The target was the DprA winged helix domain-containing protein from a Thermoprotei archaeon.

Target sequence: MIDPLKLLNTLHSLSAVDEARAVSLNQLSRILGVDPRELEEPLHILHAMEYVIIKGTRVYLSELGILKISSTFC

Starting nanobody, numbered sequentially along the chain: QVQLVESGGGLVQAGGSLRLSCAASGFTFSNHNMRWYRQAPGKEREWVAAIIRNNGGTYYADSVKGRFTISRDNAKNTVYLQMNSLKPEDTAVYYCNVSEFRGLSFDPEYWGQGTQVTVSA

Co-folded model of the target and the binder:
């Protein structure tokens, strides 16, 4: 299982910060070098915490997710 | 059809405790993440806590960590929020939430009607 924080950071580095810049799960799996099934549990965690918004198979950071990354880097 | 019914709210003095319940039906409860939110008058709805399916853990907003505990009983299709050391700023309508989840696709979200929690000084 990919660390949920690593996934959150990856979305931030891809500038996936709104619906127009949402990335697909296939793109995430290729970038992270993992099977898409390994993204399932970390995405459940991030979605449950409201750090990401998921529409279909595309995902982007919520405002809370962006704030979480900012506080983590400090 | 999905239904979420919150209960257990009420009036309590600061420092007190309440236990909220959310009875769920219309979906496979054990395979879904459940969340609690709250909304104080004049404020935006705020995420409070989440419990992940399949014993995947519990997560809390910083404002409630150490005071609130989320749990679930899959046999009763019920999620709970144990609220301890309550403060006046915890006063809000508390909502239970679930998203329908199929693999890596989420749609739609479902909300209960809420239960009022009032914490007096």
């Amino acid at each position: 299982m990919i660390d949920p924080l690593k996934l959150l950071n990856t979305l931030h580095s891809l500038s996936a910060v709104d619906e127009a810049r949402a990335v697909s799960l296939n793109q995430l799996s290729r970038i992270l070098g993992v099977d898409p099934r390994e993204l399932e549990e970390p995405l459940h965690i991030l979605h449950a915490m409201e750090y990401v918004i998921i529409k279909g198979t595309r995902v982007y950071l919520s405002e809370l997710g962006i704030l979480k990354i900012s506080s983590t880097f400090c | 059809q999905v239904q979420l019914v919150e209960s257990g709210g009420g009036l309590v003095q600061a420092g007190g405790s309440l236990r909220l319940s959310c009875a769920a039906s219309g979906f496979t409860f054990s395979n879904h993440n459940m969340r609690w939110y709250r909304q104080a008058p004049g404020k935006e709805r705020e995420w409070v806590a989440a419990i992940i399916r399949n014993n995947g853990g519990t997560y809390y907003a910083d404002s409630v960590k150490g005071r609130f505990t989320i749990s679930r009983d899959n046999a009763k299709n019920t999620v709970y929020l144990q609220m301890n050391s309550l403060k006046p700023e915890d006063t809000a309508v508390y909502y239970c939430n679930v998203s329908e989840f199929r693999g890596l696709s989420f749609d739609p979200e479902y909300w209960g009607q809420g239960t009022q929690v009032t914490v007096s000084a």

All structures and binding effects described here came from computation rather than measurement.

The first step combined N33H, A50G, R53S and F106W. In the starting binder, N33 and R53 hydrogen-bonded to target H44, R53 formed a salt bridge with target E40, A50 touched target A48, and F106 lay against target H44, H47 and I54. Together the mutations seemed to diminish predicted affinity. No reliable pose emerged to suggest which was responsible, and the starting sequence remained the working design.

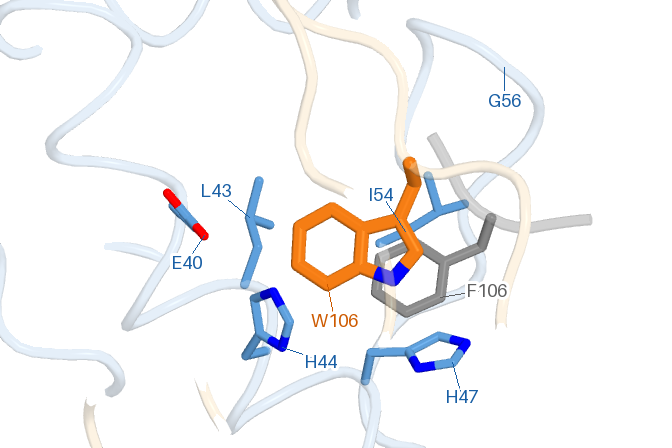
F106W near target E40, L43, H44, H47 and I54, with the old side chain gray, the new one orange and target residues blue. In every panel, a dashed line is a polar contact in that particular model; the text follows the consensus of the predictions, so the two can differ.

Next came R35E, R53Y, Y59R and E109D. Binder R35 hydrogen-bonded to the backbone of target H47, which binder E109 grazed, while R53 paired with target E40 and Y59 covered target I45 and M49. The set hurt modelled binding and was dropped. The variant could not be placed with confidence, and the effects of its several charge changes could not be separated.

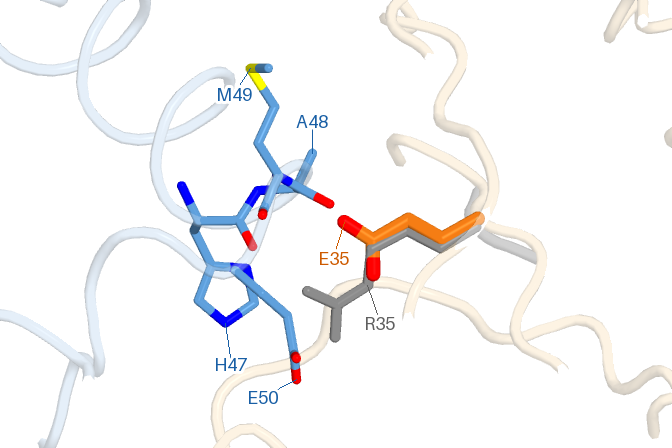
R35E, overlaid on the earlier pose, beside target H47, A48, M49 and E50.

Step three made I52L, S99A, F101W and F106L. Binder I52 touched target I45, S99 brushed target H47, F101 met target E40 and H44, and F106 met target H44, H47 and I54. The variant was expected to bind about as well as the working design, which was retained. L52 additionally reached target A48, W101 spread over target L43, H44, H47 and I54, and hydrogen bonds joined the L106 backbone to target G56 and E109 to target H47. These gains may merely have offset the lost contacts.

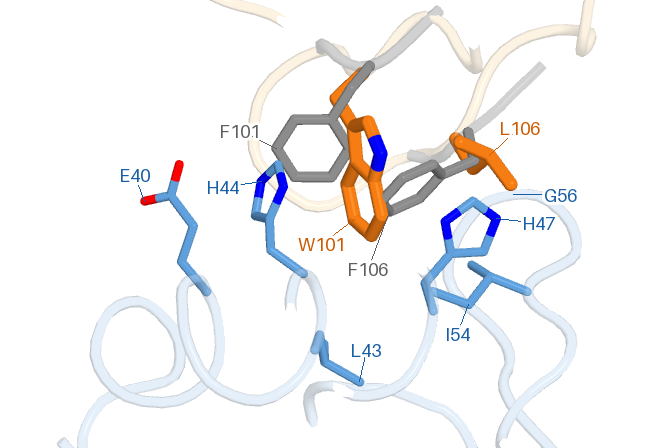
F106L and F101W among target E40, L43, H44, H47, I54 and G56.

Step four tried R35F in CDR1, where the arginine rested on target A48 and bonded to the backbone of target H47. What this did to predicted binding was strengthen it greatly, and the variant became the working design. F35 still met target A48, but the pose shifted. Binder N33 moved its hydrogen bond from target H44 to E41, Y37 moved its own from target E50 to the A48 backbone, and W47 gained a backbone hydrogen bond to target E50. A nonpolar ring probably suited the alanine's methyl group better than a charged side chain had.

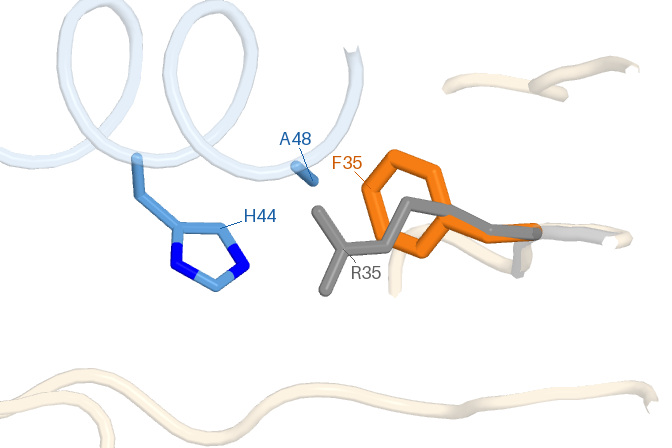
R35F beside target H44 and A48, with the old binder laid onto the new pose.

Step five, Y59A, concerned a CDR2 tyrosine that now lay on target L5 and M49. With it introduced, the computed verdict was severe impairment, and the tyrosine stayed. No dependable pose was found, but alanine was presumably too short to cover these hydrophobic residues.

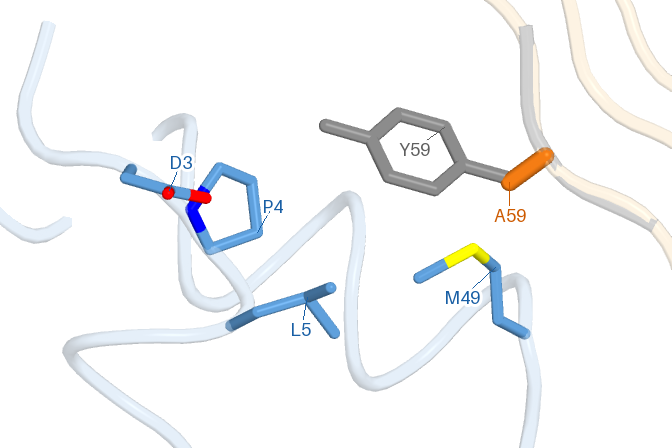
Y59A, overlaid on the earlier pose, near target D3, P4, L5 and M49.

Step six made F101W in CDR3, where the phenylalanine contacted target E40, E41 and H44. The mutation seemed to leave predicted affinity intact and was not adopted. W101 kept target E41 and H44 but lost E40, suggesting that either ring could serve and that extra size alone added little.

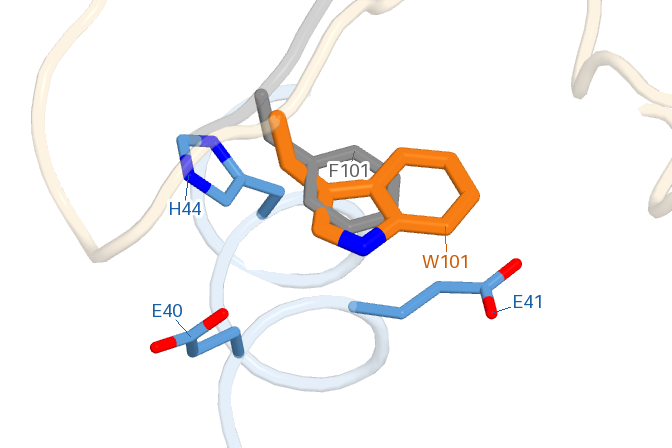
F101W against target E40, E41 and H44.

Step seven turned to F35I, replacing the ring that sat on target A48. It hurt modelled binding, so F35 remained. I35 still touched the alanine, binder W47 traded its backbone bond with target E50 for a bond to the M49 backbone, and Y59 reached target P4. The branched side chain probably filled this space less well than a flat ring, despite being hydrophobic too.

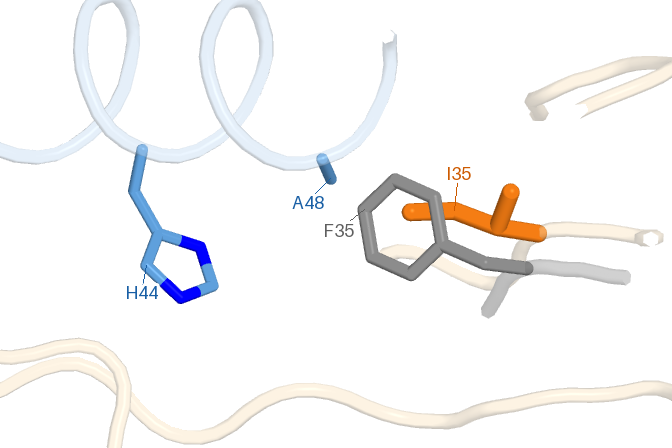
F35I beside target H44 and A48.

In step eight, F101H changed the ring lying across target E40, E41 and H44. The variant was expected to bind far less tightly than the working design and was set aside. Its pose was uncertain, but the smaller, more polar histidine may have lacked the packing surface shared by phenylalanine and tryptophan.

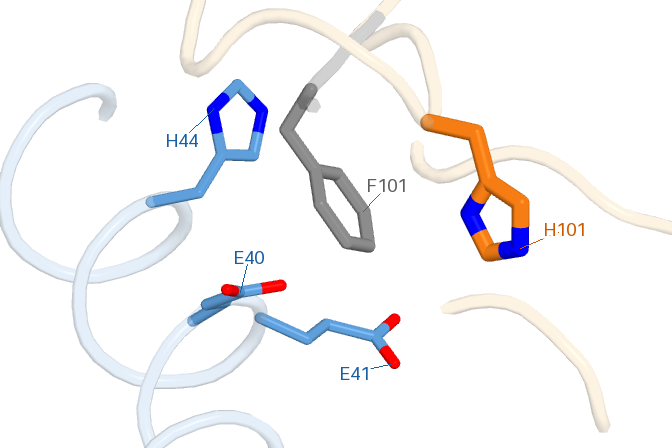
F101H, overlaid on the earlier pose, with target E40, E41 and H44.

Step nine was N33F, at a CDR1 asparagine that hydrogen-bonded to target E41 and touched I45. Its predicted effect was to weaken binding sharply, and N33 was kept. No trustworthy pose resulted. Phenylalanine's side chain could not supply the hydrogen bond and may also have crowded the target helix.

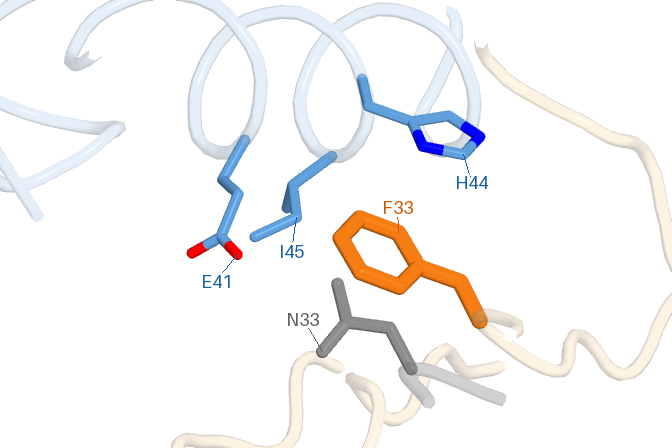
N33F near target E41, H44 and I45.

Step ten, F35Y, added a hydroxyl to the ring resting on target A48. The computed verdict was a large loss of binding, leaving the working design unchanged. Although the new contacts could not be established, the result fitted a site that disfavored polar groups, perhaps because they were buried without a partner.

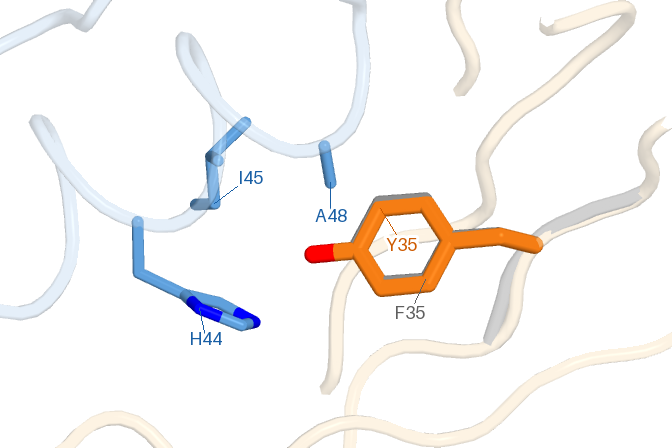
F35Y, overlaid on the earlier pose, beside target H44, I45 and A48.

Step eleven introduced I52W in CDR2, where the isoleucine leaned on target I45. It seemed to diminish predicted affinity greatly and was discarded. The complex could not be modelled reliably. Bulk was a plausible cause, since leucine had been tolerated here, though among other mutations and before the pose shifted.

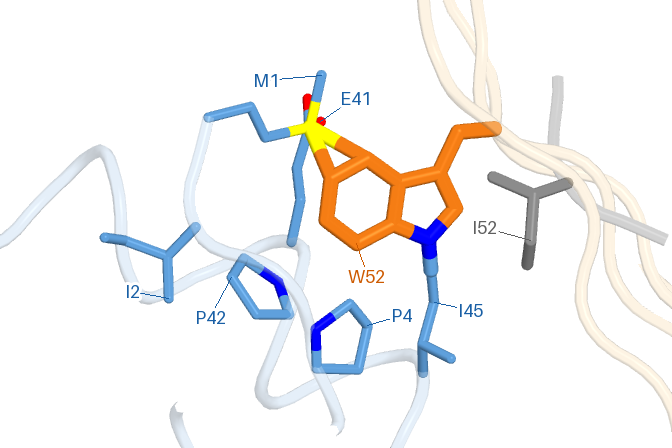
I52W near target M1, I2, P4, E41, P42 and I45.

Step twelve brought S99A, F101W, S105T and F106L, all in CDR3. Binder S99 touched target H44, F101 met target E40, E41 and H44, F106 met target H44, H47 and I54, and S105 had no consistent partner. The combination helped modelled binding and was carried forward. A99 lost steady contact, W101 lay on target E41 and H44, and that histidine also met L106, was grazed by T105 and gained a hydrogen bond from the backbone of binder G103. Y59 additionally reached target P4. The loop may have settled better around the histidine. No single mutation could be credited, and F101W alone had been neutral.

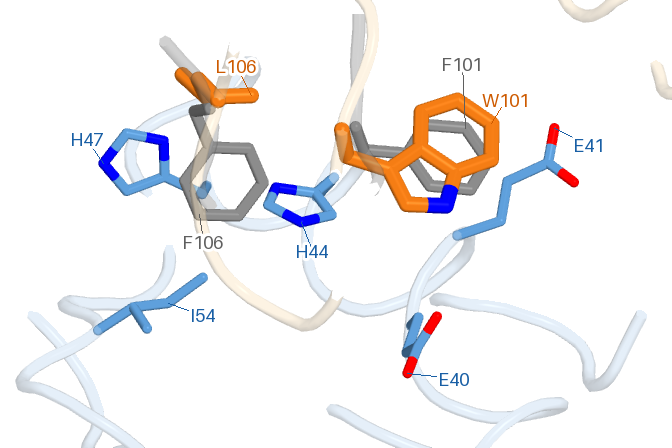
F101W and F106L with target E40, E41, H44, H47 and I54.

In step thirteen, W101N replaced the indole covering target E41 and H44. The variant was expected to bind much less tightly than the working design, so W101 stayed. There was no credible pose to inspect, but as with histidine, a smaller polar side chain apparently could not substitute for a broad hydrophobic ring.

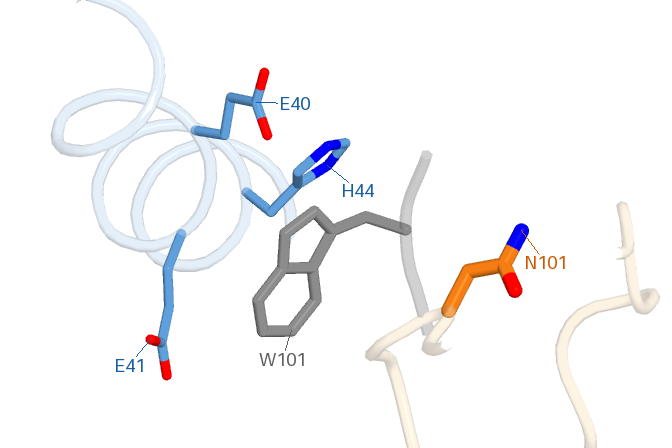
W101N, overlaid on the earlier pose, near target E40, E41 and H44.

Step fourteen combined F35R, I52T, W101Y and L106F. Binder F35 touched target A48, I52 touched target I45, W101 covered target E41 and H44, and L106 also met that histidine. Their joint effect was to weaken predicted binding greatly, and none was kept. The pose was unresolved. Restoring arginine at binder position 35 was a likely contributor given step four, though the other mutations could have shared the cost.

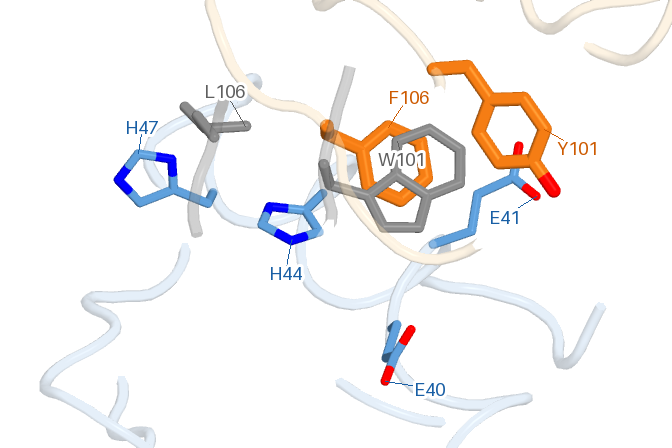
L106F and W101Y, overlaid on the earlier pose, with target E40, E41, H44 and H47.

Step fifteen made P108E, at a CDR3 proline with no stable target contact. Once it was introduced, the computed verdict was improvement, and it joined the working design. E108 made no stable contact either. Binder W101 left target E41 for H47 and I54, while L106 lost target H44 and Y59 lost target L5. Direct contacts did not explain the gain, though removing proline's backbone constraint may have let the loop rearrange.

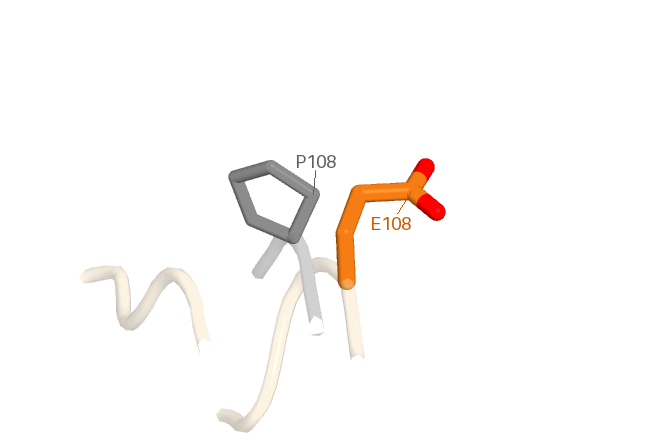
P108E, with no target residue close enough to be drawn.

Step sixteen made L104P, at a CDR3 leucine nestled among target L25, E40, L43, I54 and T57. It seemed to diminish predicted affinity severely, and the leucine was retained. P104 reached only target L25. Proline was probably too short to fill this largely hydrophobic patch and may also have distorted the loop.

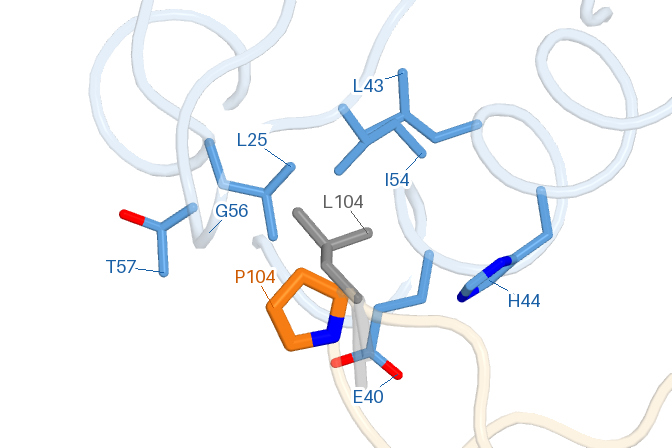
L104P among target L25, E40, L43, I54 and T57.

The best design overall came from step fifteen and carried R35F, S99A, F101W, S105T, F106L and P108E. It was predicted to bind far better than the starting nanobody, with a confidently modelled interface.

Final sequence: QVQLVESGGGLVQAGGSLRLSCAASGFTFSNHNMFWYRQAPGKEREWVAAIIRNNGGTYYADSVKGRFTISRDNAKNTVYLQMNSLKPEDTAVYYCNVAEWRGLTLDEEYWGQGTQVTVSA

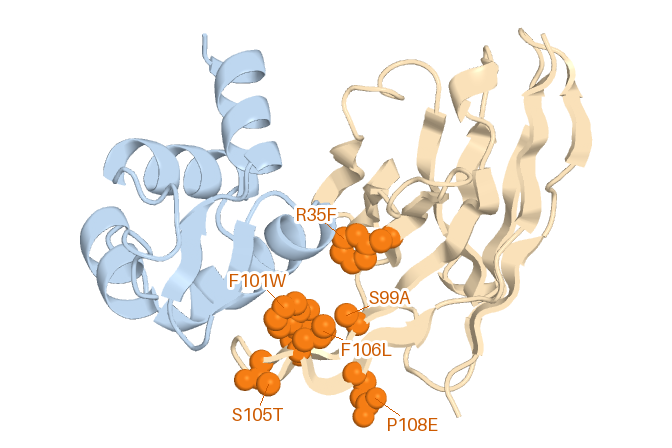
The final complex, with the target pale blue, the binder pale orange and side chains that differ from the start as orange spheres.

The predictions favored nonpolar packing along the target helix bearing H44, I45, A48 and M49. On the binder, that meant phenylalanine at 35 over target A48, a medium aliphatic residue at 52 against target I45, and tyrosine at 59 on target P4 and M49. In CDR3 they favored a large hydrophobic ring at 101 against target H44 and leucine at 104 reaching target L25, L43 and I54, supported by the combined loop mutations and by glutamate at 108.

Polar contacts surrounded this core in the final model. Binder N33 and R53 engaged target E41, Y37 and W47 hydrogen-bonded to target A48 and E50 respectively, G103 bonded to target H44, and D62 paired with target K68 and S71, although most of these were never probed individually. The predictions disfavored charge, a hydroxyl or a branched aliphatic side chain at binder position 35, bulky rings at 33 or 52, truncation at 59, smaller polar residues at 101, and proline at 104.